Side-chain recognition between a minibinder and a FecR family protein

A phenylalanine set among arginines and aliphatic side chains marks this site on the target, a FecR family protein from Alcaligenes xylosoxydans xylosoxydans. The binder is a 63-residue minibinder. All structures and binding effects described here, however plausible, are computed and have not been measured.

Target sequence: HVHRARVLRLRAGAVYVRVAADAARPFIVASPDGEVQALGTVFGVARDEQGSVACVIEHSVEVRAAGQRRVLAAGEGARFGADGIGAPDAALAETAAWRDGMLVVRDRPLGAVVAALRPYRRGFLRISPEAARLRVLGAFPLDDTDRVLESLRQTLPIEVGGLGGWLVSIDLRADAAEKK

Starting binder: RRRIPEERLRELLESAKAYRLPDAWVFQFEDGSILIVFSDGSEAELPPDSPFEIDVEFEEEER

This is the structural model for those sequences.
């Protein structure tokens, strides 16, 4: 038998991977932008319109893109794509935090936080463009998204309204627009 | 040797659509999220809207 790498090809979105410590075969996550190879690690890969991001939770991975390669250690993340591999950046390591049942954000737009909440809710969750640009810092439990929305309402200048429990609408609070 | 405890497998089969591959189980939940459990105990989780493919082993003829 030939031991081949296990390859998961991610087109968009994200994946969180826990590779068994005693695995005889490498695990590879490939995107159109490059590859992330791991043995006995915990890591994440995400891809959006801007490219791909790798992040490492435990041990290390090797990222390969555009003919370059770089090892990332636990707590590091890096962008990768057609222009190669970016410098390690601890802020990018938060890309996989959604997996731990907590959404941890360090200065992300509220629009991105709302997008991360949608898969955990029924109905529609709408946000105005003005509110979507507000910056968020916090850690939010994904198993109780109503509590998350209340926390956001208490800490940001937003109104959280709804229609019969079916639609939740997030808008900039009028008093937040009073000054420039 | 199996890497999924029997109780966990039973719960997953009750909660998700399951697909068996040569080296993995794939579980698709109602919210669109995916759990993949490989035979060596490795796991991958994907949130909704994360299109993916897993390469098929042994595409070449075995001898």
């Amino acid at each position: 038998h030939v031991h081949r790498a296990r390859v998961l090809r991610l087109r968009a979105g994200a994946v969180y991977v826990r590779v068994a410590a005693d695995a005889a075969r490498p695990f590879i996550v490939a995107s159109p932008d490059g590859e992330v190879q791991a043995l006995g690690t915990v890591f994440g890969v995400a891809r959006d319109e801007q490219g791909s991001v790798a992040c490492v939770i435990e041990h290390s991975v090797e990222v390969r893109a555009a003919g370059q390669r770089r090892v990332l250690a636990a707590g590091e993340g890096a962008r990768f794509g057609a222009d190669g591999i970016g410098a390690p950046d601890a802020a990018l390591a938060e890309t996989a935090a959604w997996r731990d049942g907590m959404l941890v954000v360090r200065d992300r737009p509220l629009g991105a936080v709302v997008a991360a909440l949608r898969p955990y809710r029924r109905g529609f969750l709408r946000i105005s463009p003005e509110a979507a640009r507000l910056r968020v810092l916090g850690a939010f439990p994904l198993d109780d998204t109503d509590r998350v929305l209340e926390s956001l309402r208490q800490t940001l200048p937003i109104e959280v309204g709804g229609l019969g429990g079916w639609l939740v609408s997030i808008d900039l609070r009028a008093d937040a627009a009073e000054k420039k | 040797r199996r890497r999924i405890p029997e109780e966990r497998l039973r719960e997953l089969l009750e909660s998700a659509k399951a697909y068996r591959l040569p080296d993995a189980w794939v579980f698709q939940f109602e919210d669109g999220s995916i759990l993949i459990v490989f035979s060596d105990g490795s796991e991958a989780e994907l949130p909704p809207d994360s299109p993916f493919e897993i390469d098929v082993e042994f595409e070449e003829e075995e001898r």

In the starting model, binder Phe38 rests against that phenylalanine, target Phe27. The binder's fourth strand pairs with a target strand through backbone hydrogen bonds from Glu43 and Glu45 to target Arg18 and Tyr16. The binder loop that follows runs along target Val7 to Ala14. Each step edits the reference, meaning the best design so far, and is judged against it.

Step 1. Ile54 to Val, Asp55 to Pro and Phe58 to Pro together alter the binder loop, and the modelled interface deteriorates sharply. Asp55 had made a backbone hydrogen bond to target Val7 and a salt bridge to target Arg9, while the other two had little or no contact. Proline has neither an amide hydrogen nor a charge, but the variant cannot be placed reliably and no single edit can be blamed.

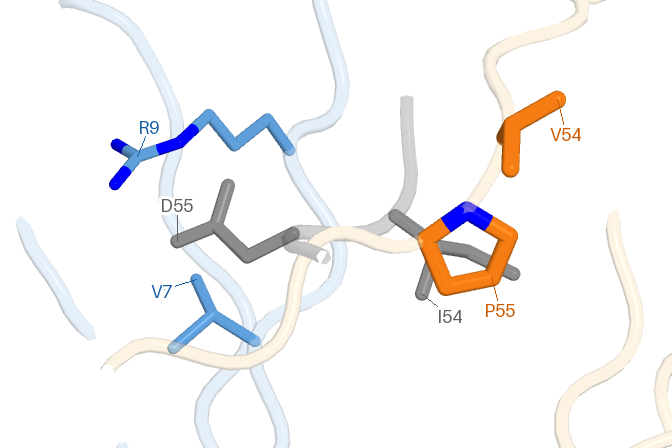
Asp55 to Pro and Ile54 to Val, overlaid on the reference pose near target Val7 and Arg9, with old side chains gray, new ones orange and target residues blue. In every panel, a dashed line is a polar contact in that particular model; only those that persist from model to model count as bonds in the text.

Step 2. Leu46 to Val, in the binder's fourth strand, is expected to give a much weaker binder. Leucine sits against target Val15, whereas valine only grazes it and target Ala14. The binder shifts, gaining a salt bridge to target Arg11 but losing the backbone bond to that residue and the salt bridge to target Arg99. Valine is probably too short for this nonpolar patch.

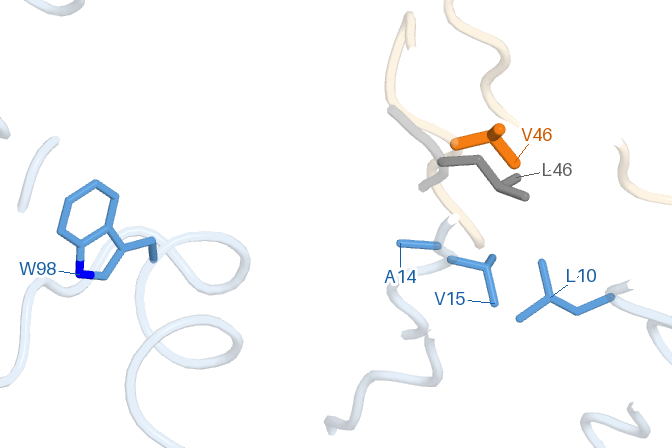
Leu46 to Val, with target Leu10, Ala14, Val15 and Trp98.

Step 3. With binder Leu46 to Tyr, the modelled interface deteriorates. The ring still reaches target Val15, but the binder moves, and its Ser50 and Pro51 lose contacts with target Gly13, Ala14 and Arg11. New contacts with target Val7 and Arg9 do not compensate. Tyrosine's hydroxyl or its extra length may be hard to accommodate.

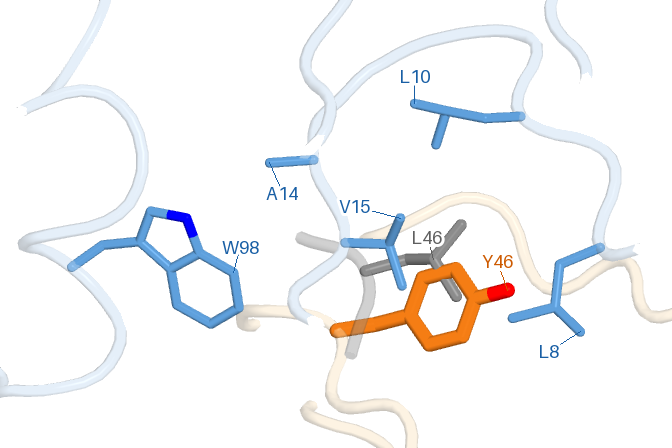
Leu46 to Tyr beside target Leu8, Leu10 and Val15.

Step 4. Ser42 to Trp, Ser50 to Tyr and Asp55 to Leu yield what is expected to be a far weaker binder. The old side chains made polar contacts: Ser42 with target Arg6 and Ala20, Ser50 with the backbone of target Ala14, and Asp55 with target Arg9. No dependable pose emerges, and either added bulk or lost polar bonds could be responsible.

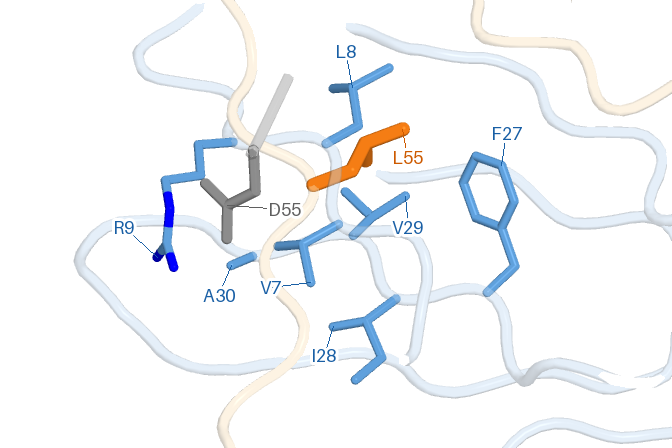
Asp55 to Leu, laid onto the reference pose near target Val7, Arg9 and Phe27.

Step 5. The loop edit Phe52 to Leu makes the modelled interface deteriorate severely. Binder Phe52 had leaned on target Leu8, and with leucine in its place the complex has no convincing arrangement. Since both residues are hydrophobic, the size or flat shape of the ring seems to matter, perhaps in supporting the loop.

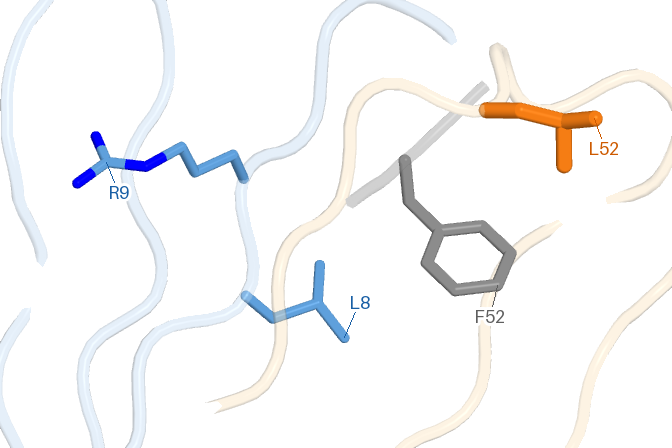
Phe52 to Leu on the reference pose, with target Leu8 and Arg9.

Step 6. Glu45 to Pro, Leu46 to Phe and Glu60 to Ala are combined, and a much weaker binder is expected. Binder Glu45 had bonded to the backbone of target Tyr16, Leu46 had met target Val15, and Glu60 had no lasting partner. Proline could disrupt the strand pairing, although with three edits and no trustworthy pose this remains an inference.

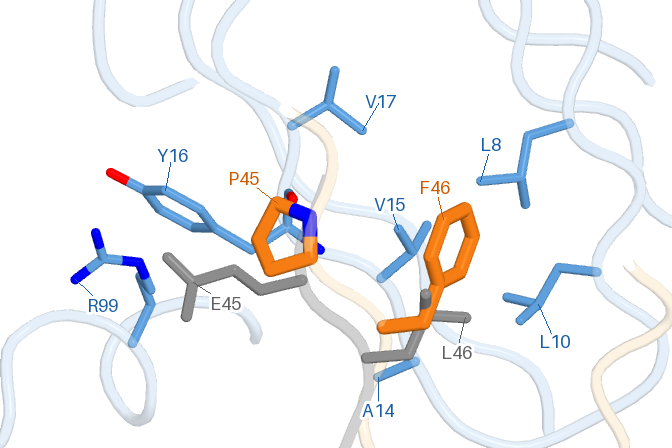
Glu45 to Pro and Leu46 to Phe on the reference pose, near target Val15, Tyr16 and Arg99.

Step 7. Asp49 to Glu leaves the modelled interface essentially unchanged. Either acid in this binder loop only brushes target Ala12 and Gly13, so an extra methylene apparently has little to act on. Binder Pro47 loses touch with target Trp98 at no evident cost. The starting design remains the reference.

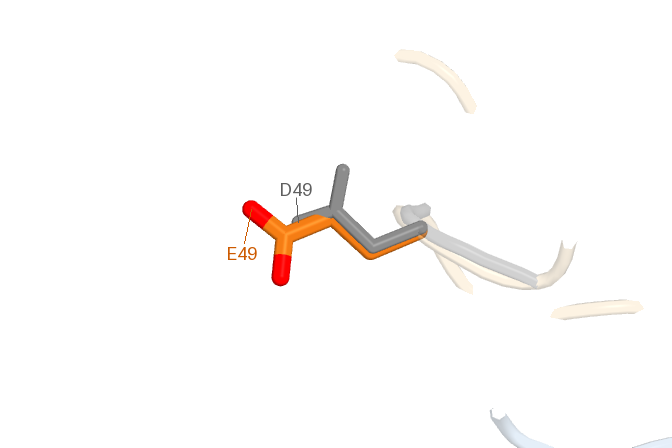
Asp49 to Glu, with no target residue near enough to be drawn.

Step 8. After Ser42 to Thr, Glu45 to Phe and Leu46 to Phe, all in the binder's fourth strand, the modelled interface holds about level. Thr42 adds contact with target Phe27 but lacks serine's hydrogen bond to target Arg6. Phe45 trades the salt bridge with target Arg99 for packing against target Trp98 and Ala116. Phe46 spreads over target Leu8, Leu10 and Val15, while binder Phe52 leaves Leu8. Gains and losses may cancel, and the variant is not kept.

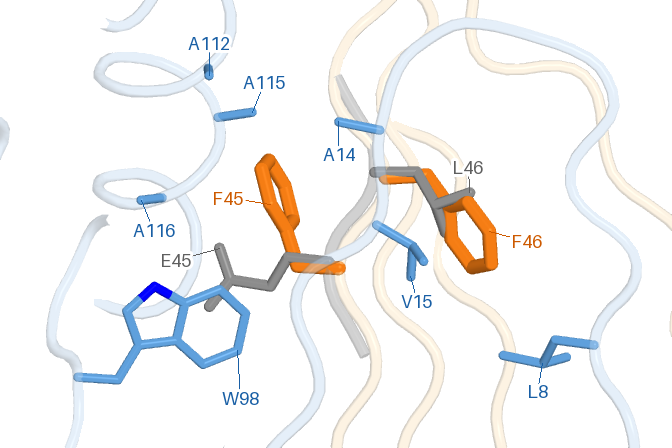
Glu45 to Phe and Leu46 to Phe among target Leu8, Val15, Trp98 and Ala116.

Step 9. Ser42 to Leu is expected to weaken the binder greatly. Serine had fitted against target Val19 while hydrogen bonding to target Arg6 and the backbone of Ala20. The leucine variant finds no reliable placement, which suggests that this spot needs a hydroxyl, a small side chain, or both.

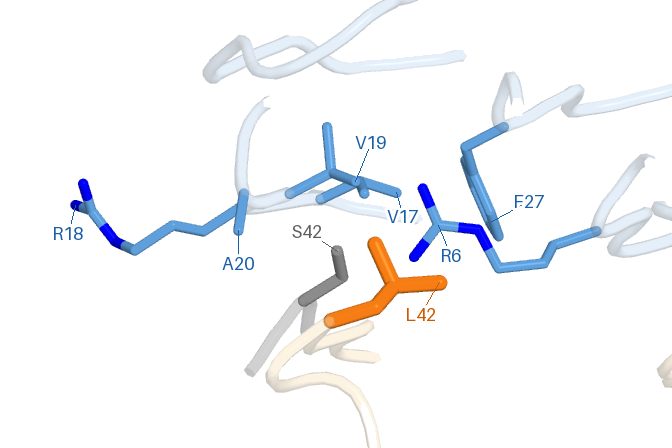
Ser42 to Leu, with target Arg6, Val19, Ala20 and Phe27.

Step 10. With binder Glu45 to Phe alone, the modelled interface improves. The backbone bond to target Tyr16 persists, the salt bridge to target Arg99 goes, and the ring finds no steady packing partner. The benefit may come from a shift in pose, in which binder Glu43 forms a salt bridge with target Arg18, Leu46 reaches target Leu8, and Pro47 meets target Tyr16. This design becomes the reference.

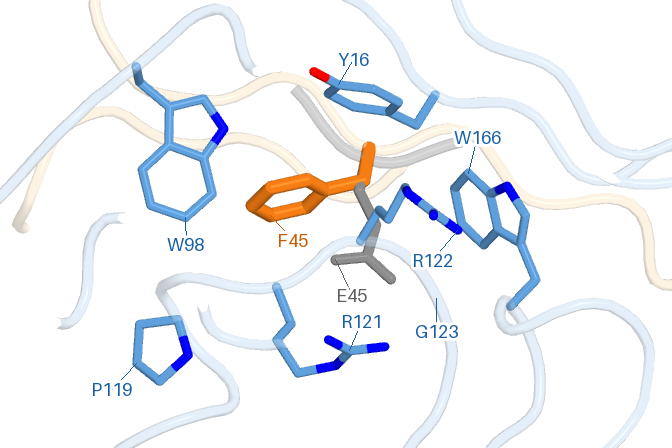
Glu45 to Phe, with target Tyr16, Trp98, Pro119 and Trp166.

Step 11. Ile54 to Val, in the loop, is expected to produce a weaker binder. Isoleucine only skims target Val7 and Leu8, and valine makes no persistent contact. The binder moves, losing the Glu43 salt bridge to target Arg18 and the packing of Leu46 on target Leu8 and Ser50 on target Gly13. One methyl group may thus help to position other residues.

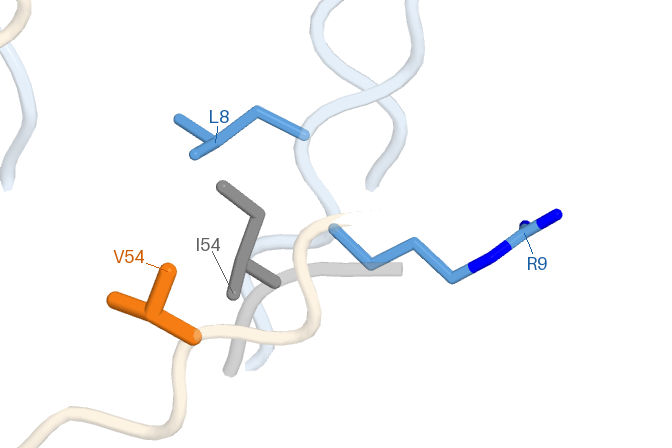
Ile54 to Val near target Leu8 and Arg9.

Step 12. When the binder takes Phe45 to Ile, Leu46 to Phe and Phe52 to Tyr, the modelled interface deteriorates markedly. Ile45 keeps its backbone bond and touches target Pro119, and Phe46 covers the same target residues as leucine. Tyr52, however, leaves target Leu8, and the loop loses packing on target Gly13 and a backbone bond to target Arg11. That echoes step 5, though the tyrosine is not tested alone.

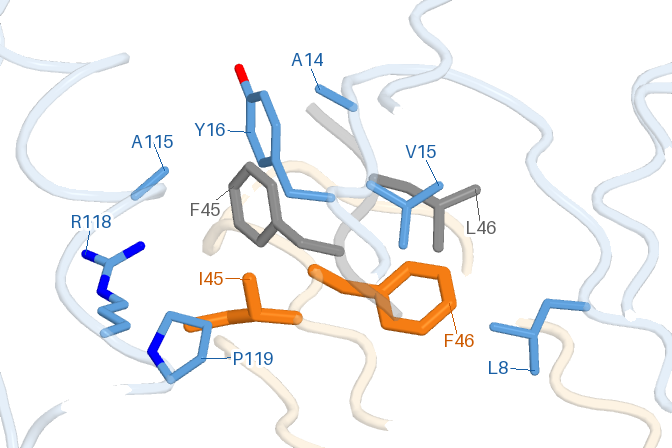
Phe45 to Ile and Leu46 to Phe, with target Leu8, Val15, Tyr16 and Pro119.

Step 13. The variant carrying Pro47 to Ile, Asp55 to Trp and Glu61 to Asn is expected to be a far weaker binder. Ile47 gains a backbone bond to target Ala14 but gives up proline's packing there and on target Tyr16. Trp55 retains the backbone bond to target Val7 without the salt bridge to target Arg9, and Asn61 loses a faint contact with target Val2. Both the lost packing and the lost charge pair may contribute.

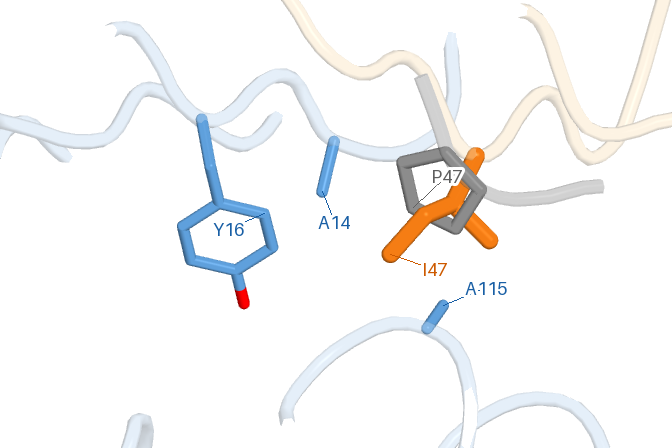
Pro47 to Ile beside target Ala14, Tyr16 and Ala115.

Step 14. Phe45 to His, Asp49 to Gln and Glu61 to Gln cause the modelled interface to deteriorate steeply. The binder's new glutamines forfeit only marginal contacts, and His45 still pairs with target Tyr16. Yet the contacts with target Arg18, Leu8 and Tyr16 gained in step 10 disappear. This hints, without proof, that a smaller, more polar ring cannot stand in for phenylalanine.

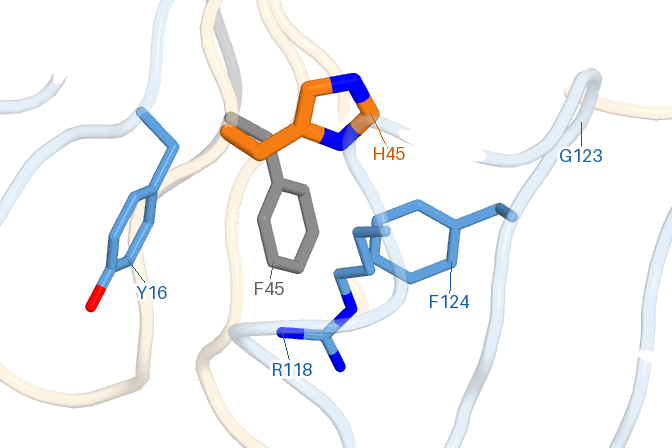
Phe45 to His, with target Tyr16, Arg118, Gly123 and Phe124.

Step 15. Phe58 to Asp, Glu61 to Arg and Glu62 to Arg, near the binder's C-terminus, make no appreciable difference to the modelled interface. Of the old residues only Glu61 touches the target, lightly at Val2, and none of the new ones engages it steadily. That probably explains why even charge reversals are tolerated. The reference stands.

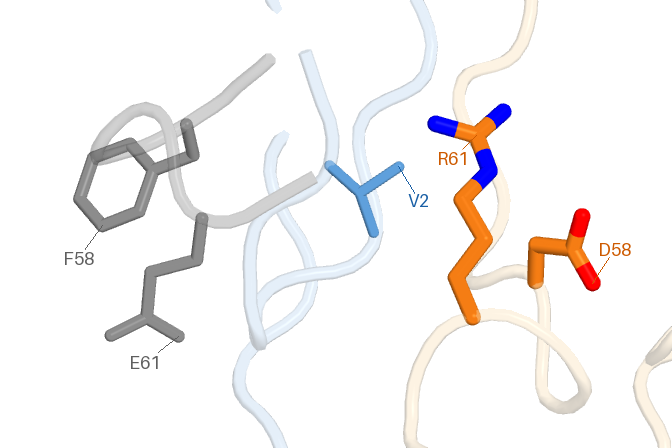
Phe58 to Asp and Glu61 to Arg, with target Val2.

Step 16. Phe38 to Met, in the third strand, is expected to give a weaker binder. Methionine still lies against target Phe27, but the pose changes. Despite some new contacts, binder Leu46 and Phe52 both leave target Leu8, and binder Asp23 loses a salt bridge to target Arg25. A rigid ring may seat the binder better than a flexible chain does.

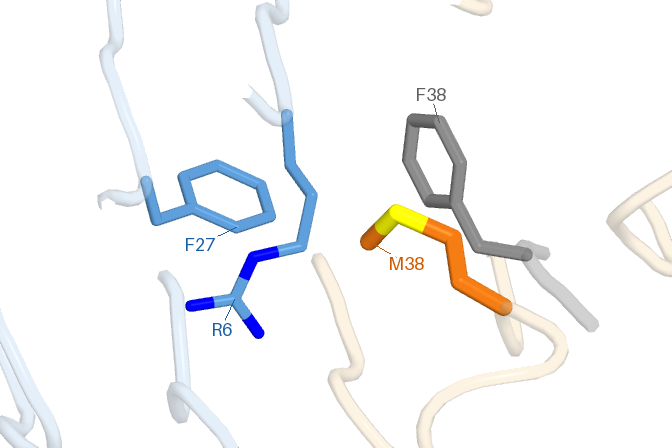
Phe38 to Met next to target Arg6 and Phe27.

Step 17. With Arg1 to Glu, Glu57 to Gly and Glu59 to Val, the modelled interface is much as before. None of these binder loop residues has a steady partner in the reference. Val59 now grazes target Val2 and binder Phe58 settles on target Arg4, apparently to little effect. The edits are not carried forward.

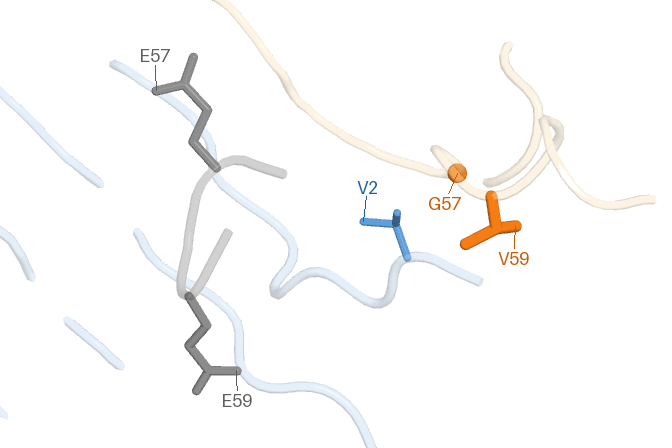
Glu59 to Val and Glu57 to Gly, with target Val2.

Step 18. Glu11 to Arg, Ser42 to Thr and Asp55 to Pro enter the binder together, and the modelled interface improves. Binder Arg11, in the first helix, makes no steady target contact. Thr42 keeps serine's contacts with target Val19 and Ala20 and adds target Phe27, plausibly through its methyl group. Pro55 releases target Val7 and Arg9, but in the shifted pose binder Glu59 takes over both the backbone bond and the salt bridge, and Glu60 pairs with target Arg25. Binder Asp23 loses that arginine, Leu46 leaves target Leu8, and Pro51 loses its backbone bond to target Arg11. All three edits are kept, and the credit cannot be divided among them.

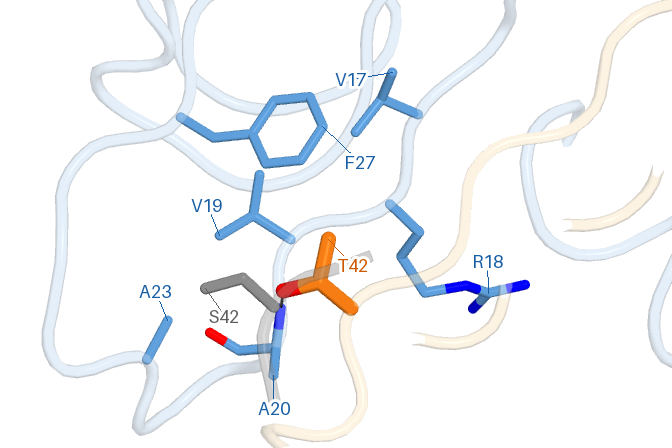
Ser42 to Thr, with target Val19, Ala20 and Phe27.

The design from step 18 is the best overall and is expected to be a far stronger binder than the start, with a confidently modelled interface. It carries Glu11 to Arg, Ser42 to Thr, Glu45 to Phe and Asp55 to Pro.

Final binder: RRRIPEERLRRLLESAKAYRLPDAWVFQFEDGSILIVFSDGTEAFLPPDSPFEIPVEFEEEER

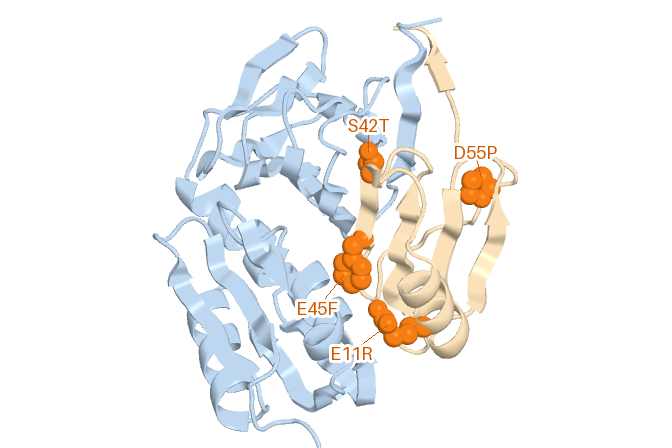
The final complex, with the target pale blue, the binder pale orange and the side chains that differ from the start as orange spheres.

Against this target, the predictions favor a binder strand paired with target Tyr16 and Arg18 and flanked by closely fitted side chains. On the binder, they prefer phenylalanine at position 38 against target Phe27, at 52 against target Leu8, and at 45, where direct contacts do not explain the preference. Position 42 suits a small hydroxyl residue, serine or threonine. Position 46 suits leucine against target Val15, with phenylalanine tolerated in one combination. Ile54 is worth keeping, as are Pro47 and Ser50 on the weaker evidence of combined edits.

The predictions also favor a backbone partner for target Val7 and acidic groups facing target Arg6 and Arg9. The binder residue that supplies them can vary, as when Glu59 takes over from Asp55. Edits at binder positions with little contact are mostly neutral, Ile54 being the clear exception. The choices to avoid are leucine at 42 or 52, valine or tyrosine at 46, methionine at 38, valine at 54 and, probably, proline within the paired strand.